A glutamate on a strand of the target met the starting nanobody in two ways: its side chain formed salt bridges with two binder arginines, and its backbone paired with CDR3. The target was the nucleoid-associated protein HG443_002630 from Candidatus Saccharibacteria.

Target sequence: MAGFKDQMAMMQKLRKAQKELANELVEVEAGDGAVVIQFSGELKVVDVKIDPELIDLDNKAQLEGWIKSAIRDGLKAAQEVATEKMKPLMGGLGGMMGM

Starting nanobody: QVQLVETGGGLVQPGGSLRLSCTASGFTVTEYRMRWVRQAPGKGLEWLSGITRNRGIITYADSVKGRFTISRDNAKNTLYLQMNSLQPDDTAVYFCAALSNGDVVYLNSPRGFDYWGQGTQVTVSS

Backbone model:
Amino acid sequence: MAGFKDQMAMMQKLRKAQKELANELVEVEAGDGAVVIQFSGELKVVDVKIDPELIDLDNKAQLEGWIKSAIRDGLKAAQEVATEKMKPLMGGLGGMMGM
Amino acid sequence: QVQLVETGGGLVQPGGSLRLSCTASGFTVTEYRMRWVRQAPGKGLEWLSGITRNRGIITYADSVKGRFTISRDNAKNTLYLQMNSLQPDDTAVYFCAALSNGDVVYLNSPRGFDYWGQGTQVTVSS
């Protein structure tokens, strides 16, 4: 059975890894650069850029489609990097609990 | 035959400036999404700035926004990073990288990028 100090050390490592998810960045573009969105492994939007020269104001549906695609793909990719970052720690946590 | 070569690194005092260059061969810098990343001693990769293909939409990491400027000289087939107000925690090896395909880029990871330069050392010390 793991002691209190061992449990505290593992929790601190997990919290540190969760905070480091802010540095796991993905960037998605749609419409050949018309829409660029960045996400973090925290599943937060970090930045949005729109190129006004590529936007047709009379075709709102096209812009909405590009934004929707960028958000969907970006959230999927951000979750994948977050899972990859956290997966080894969950295996280590399992080992600690089985002591 | 694609190659990226970074130059312009060196030793600089805090508050100083440096301009890094990344010269491409085997492709045109407008054909690829390009970015600057760095790796400080004992740390992972940190994305700094990027520029998209064609029209060149520019993005910056919050940590360098306002201090660093990415630019592109198509005639010289060269990407630049102007770095101002440098501090000791900017000390790192700086790389440029290129991606030929893909709508999704993993900014702080080498995966998903086709080509990387050898890197150039920047040291900020008094």

That glutamate was target E29. Positions are numbered sequentially along each chain, not by an antibody scheme, and all swaps were in the binder. Every structure and binding effect here came from computation, with nothing measured.

## Mutant 1: I57H, V105Y

In CDR2, I57 lay against target V36, K49 and D51, while V105 in CDR3 paired backbones with target E27. The mutant was predicted to bind worse. It had no reliable pose, so neither ring could be singled out as the cause.

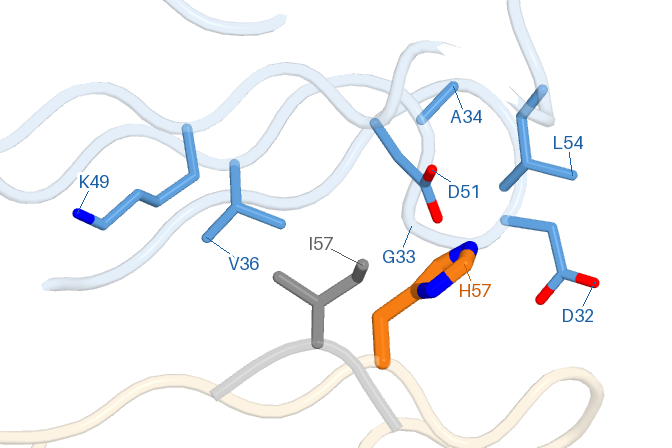
I57H near target V36, K49 and D51, with the old side chain gray, the new one orange and target residues blue. Dashes in these pictures mark polar contacts in a single prediction; the text follows the consensus of the predictions, so the two can differ.

## Mutant 2: V104R, N108Y

V104 touched target V28, and N108, also in CDR3, hydrogen-bonded to the backbone of target N23. These swaps were expected to hurt. The model could not place the binder with confidence, perhaps because larger side chains crowded the paired strands.

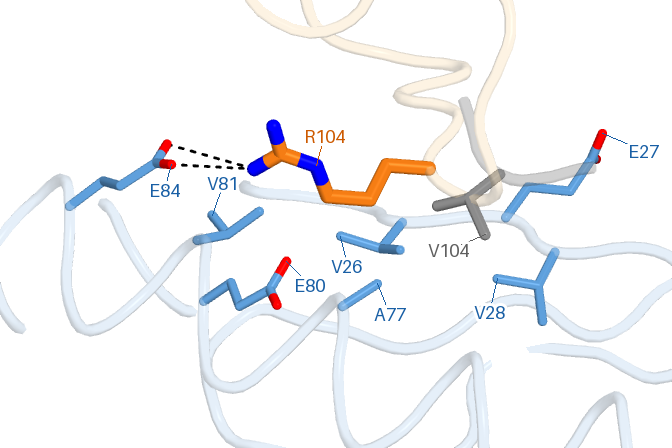
V104R beside target V28, A77 and V81.

## Mutant 3: L107I, N108Y

L107 in CDR3 paired backbones with target L25 and rested on L25, E27 and Q38, while N108 bonded to target N23. Predicted binding was reduced, with no dependable pose. N108Y had now appeared in two losses, though never alone.

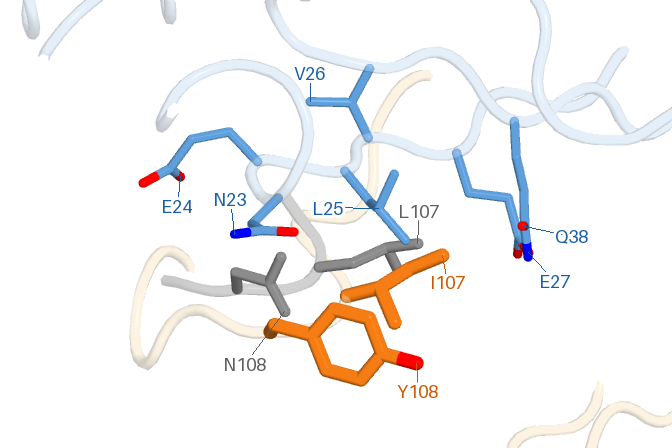
L107I and N108Y beside target N23, L25 and Q38.

## Mutant 4: T59Y, D103Y

T59 in CDR2 hydrogen-bonded to target E27, and D103 in CDR3 paired backbones with target E29. The mutant was less likely to bind, by the model. Its placement was uncertain, leaving tyrosine bulk as only a possible reason.

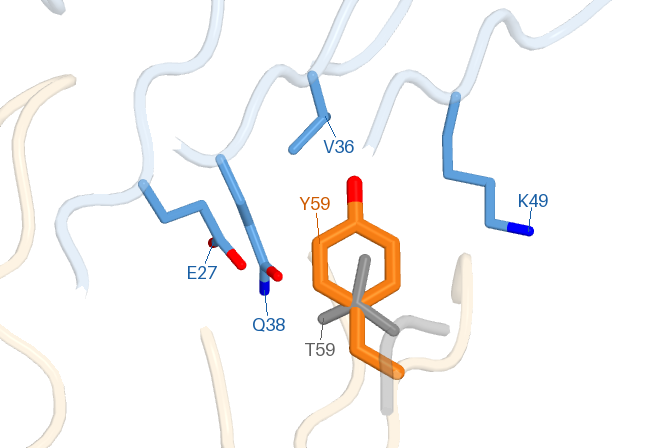
T59Y near target E27, V36 and Q38.

## Mutant 5: T30S, R33F

In CDR1, T30 had no lasting contact, whereas R33 formed salt bridges with target E27 and E29. Predicted binding was essentially unchanged, and the parent sequence was kept. F33 leaned on target E29, Y106 gained a hydrogen bond to target E80, and N108 moved its bond from the backbone of target N23 to that of L25. The R33 charge seemed dispensable here, or its loss was offset.

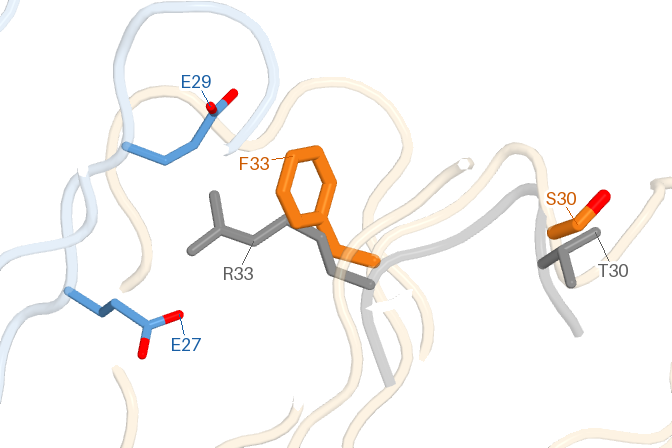
R33F and T30S with target E27 and E29.

## Mutant 6: I57K, D103H

I57 covered target V36, K49 and D51, and D103 held the backbone of target E29. The pair was predicted to destabilize the complex. No trustworthy pose emerged, though a lysine close to target K49 might have been repelled.

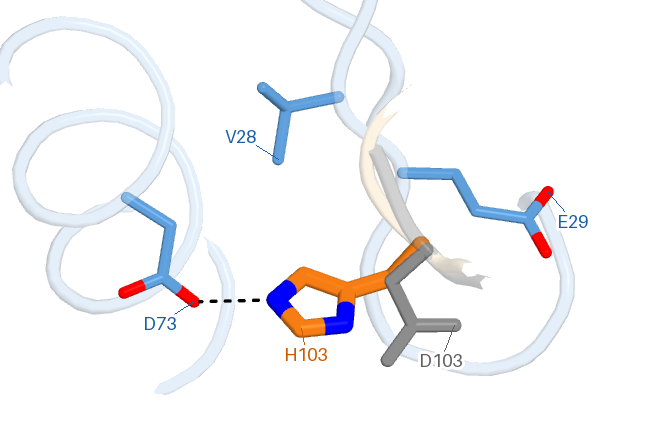
D103H near target V28, E29 and D73.

## Mutant 7: I57T, D103S

The same positions changed again: I57 on target V36, K49 and D51, and D103 opposite target E29. The mutant was predicted to bind better and became the parent sequence. T57 still touched target V36 and K49 and added a hydrogen bond to the G33 backbone, while S103 kept the strand pairing. Removing a negative charge near target E29 and D73 may have helped, but neither swap was tested alone.

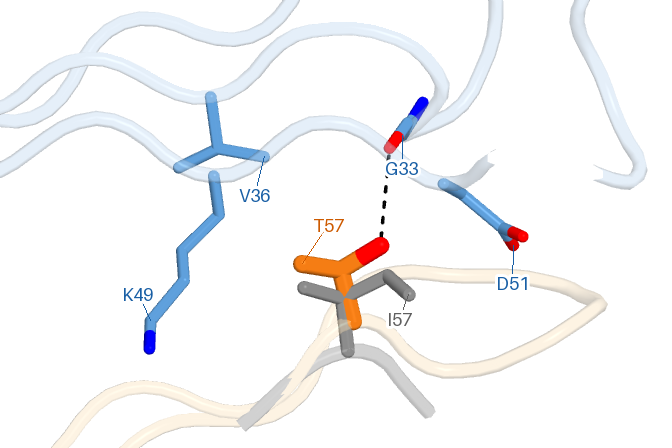
I57T among target G33, V36, K49 and D51.

## Mutant 8: T52N, T59N

In CDR2, T52 only grazed target E29, G33 and V36, and T59 bonded to target E27. The asparagines were expected to hurt. Without a credible pose, there were no contacts to explain why.

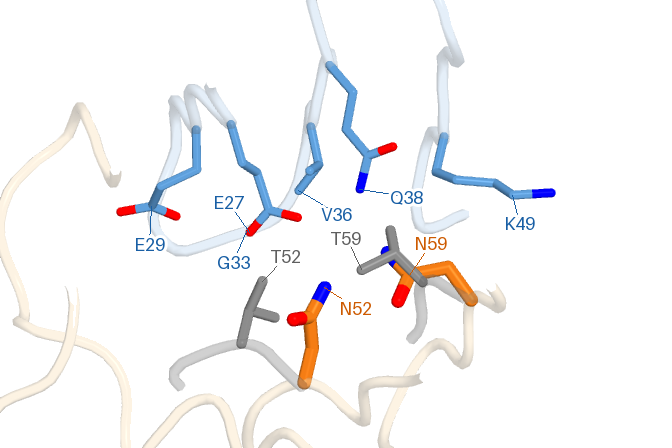
T59N and T52N near target E27, E29 and V36.

## Mutant 9: R55Q, V105P

R55 in CDR2 lay on target D51, E53 and L54, with a salt bridge to D51, and V105 paired with target E27. Predicted binding was reduced. Q55 retained only target L54, while P105 kept a backbone bond to target E27 and touched E27, V28 and A77. R35 replaced R33 in bridging to target E27, and S103 lost its backbone bond to target E29. Proline may have distorted the strand, or the lost arginine may have mattered.

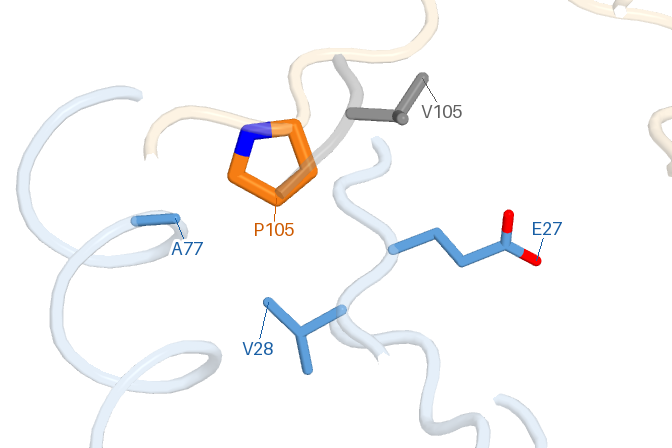
V105P beside target E27, V28 and A77.

## Mutant 10: R33K, T59H

R33 bridged target E27 and E29, and T59 also bonded to that E27. By the model, this mutant was less likely to bind. K33 reached only target E29, and H59 rested on target V36. New polar contacts, including R35 to target E27, apparently did not make up for these changes and for lost packing, such as framework W47 on target Q38.

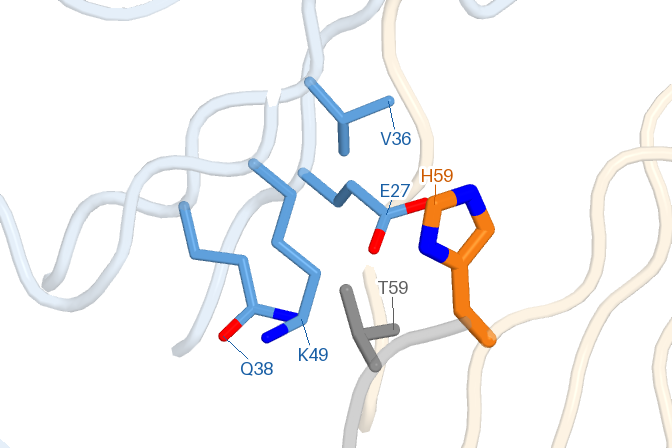
T59H near target E27, V36 and Q38.

## Mutant 11: R33H, N108Q

R33 engaged target E27 and E29, and N108 bonded to the backbone of target N23. The swaps were predicted to destabilize the complex. Q108 kept that bond and added contact with target E24 and L25, but H33 merely brushed its former partners, and W47 and R55 lost packing. Since mutant 5 tolerated an uncharged position 33, lost packing seemed a likelier cause than lost charge.

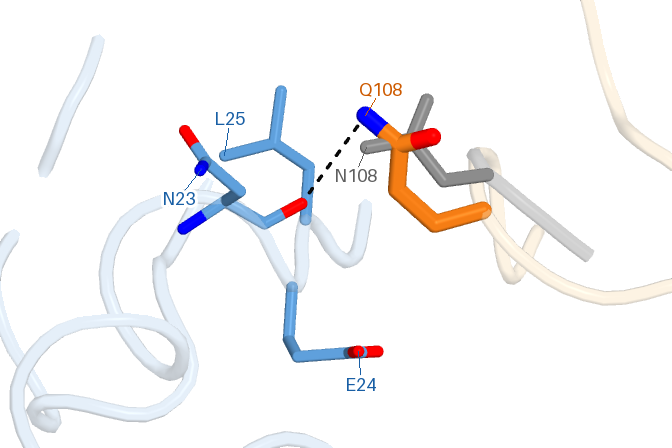
N108Q beside target N23, E24 and L25.

## Mutant 12: T57I, P110G

T57 bonded to target G33 and touched V36 and K49, while P110 in CDR3 had no persistent contact. Predicted binding was greatly improved, making this the parent sequence. The restored I57 covered target V36, K49, I50 and D51, and G110 made no steady contact. R35 took over the bridge to target E27 from R33, N54 bonded to target D51 as R55 let go, and N108 gained a backbone bond to target E24. Glycine may have let the loop settle, although its share could not be separated from that of isoleucine.

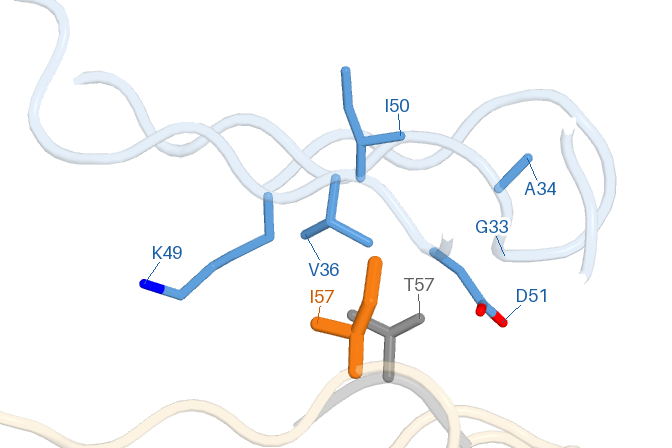
T57I among target V36, K49, I50 and D51.

## Mutant 13: Y106F

Y106 in CDR3 sat between target V26 on the strand and A77 and V81 on a helix. Removing its hydroxyl was expected to help, and the swap joined the parent sequence. F106 kept those contacts and added target E24, while V104 gained target D73 and A77. A plain aromatic ring probably suited this largely nonpolar groove better.

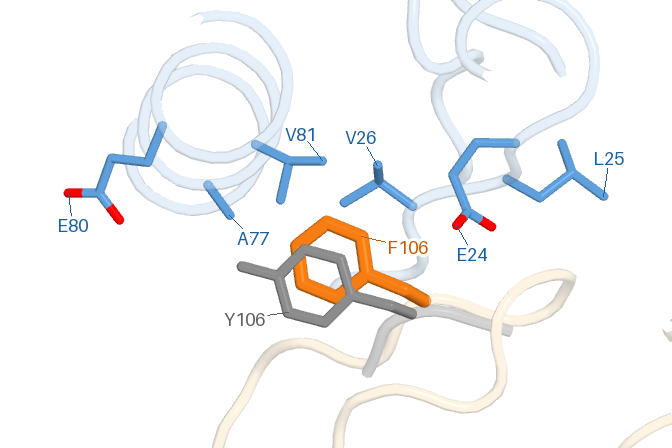
Y106F among target E24, V26, A77 and V81.

## Mutant 14: S103H, V105K

S103 and V105 paired backbones with target E29 and E27, respectively. The mutant was predicted to bind far worse and had no reliable pose. Although these bonds used the main chain, larger side chains may have hindered the close approach they needed.

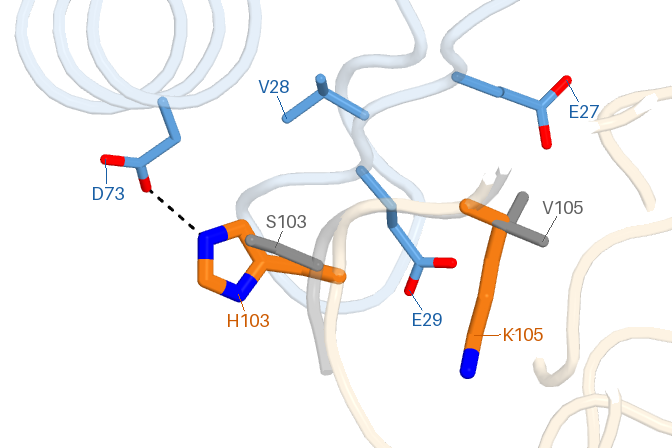
S103H and V105K near target E27, E29 and D73.

## Mutant 15: S103N, F106Y

S103 paired with target E29, and F106 touched target E24, V26, A77 and V81. Predicted binding was sharply reduced. N103 kept the pairing and bonded to target D73, and Y106 bonded to target E80. However, V104 lost target D73 and A77, and N108 lost its bond to target E24. The new hydrogen bonds, which compete with water, seemed a poor trade for the lost packing.

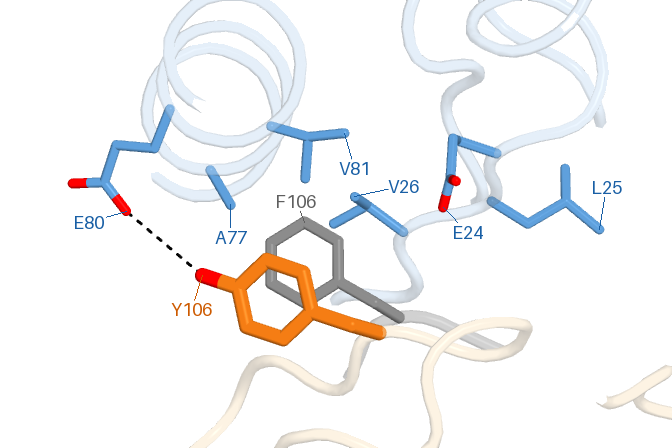
F106Y near target V26, A77, E80 and V81.

## Mutant 16: I57Y, V104K

I57 lay over target V36, K49, I50 and D51, and V104 nestled against target V28, D73 and A77. The mutant was much less likely to bind, by the model. Its pose was unresolved, but bulk and charge plausibly fitted badly where compact nonpolar side chains had been.

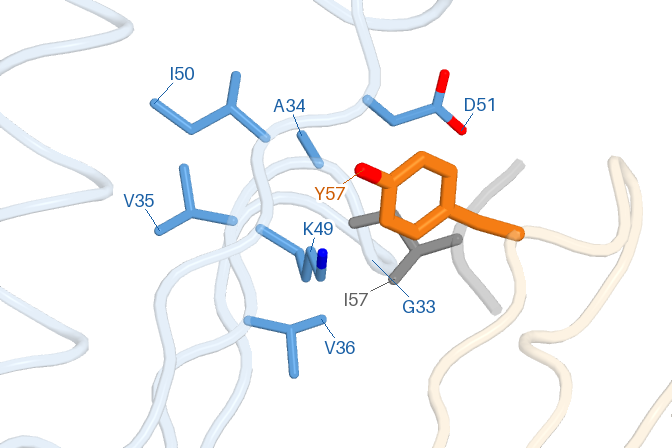
I57Y among target V36, K49, I50 and D51.

## What the predictions favored

The best design was mutant 13, which carried D103S, Y106F and P110G relative to the start. It was predicted to bind far better than the starting nanobody, with a confidently modelled interface.

Final sequence: QVQLVETGGGLVQPGGSLRLSCTASGFTVTEYRMRWVRQAPGKGLEWLSGITRNRGIITYADSVKGRFTISRDNAKNTLYLQMNSLQPDDTAVYFCAALSNGSVVFLNSGRGFDYWGQGTQVTVSS

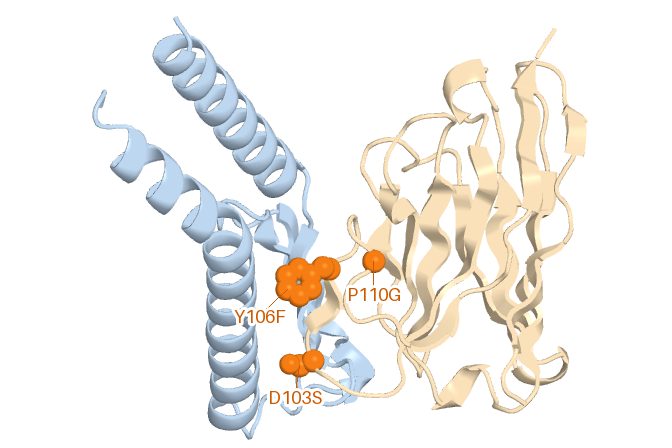
The whole final complex, with the target pale blue, the binder pale orange and side chains that differ from the start as orange spheres.

The predictions favored a CDR3 strand pairing binder positions 103, 105 and 107 with target E29, E27 and L25. The best version had a small, neutral serine at 103, valine at 105 and leucine at 107, with V104 and F106 filling the groove between target strand and helix. Next to a flexible G110, binder N108 and S109 bonded to target E24, and R111 bridged to target E84.

Outside CDR3, binder I57 covered the patch around target V36, where threonine was also workable, and W47 rested on target L25 and Q38. Binder R33, R35 and R53 complemented the acidic cluster of target E27, E29 and D32.

Mostly on the evidence of paired swaps, the predictions argued against rings or long charged side chains at 57 and 103 to 105, against replacing T59 or N108, and against giving up close nonpolar packing for extra side-chain hydrogen bonds.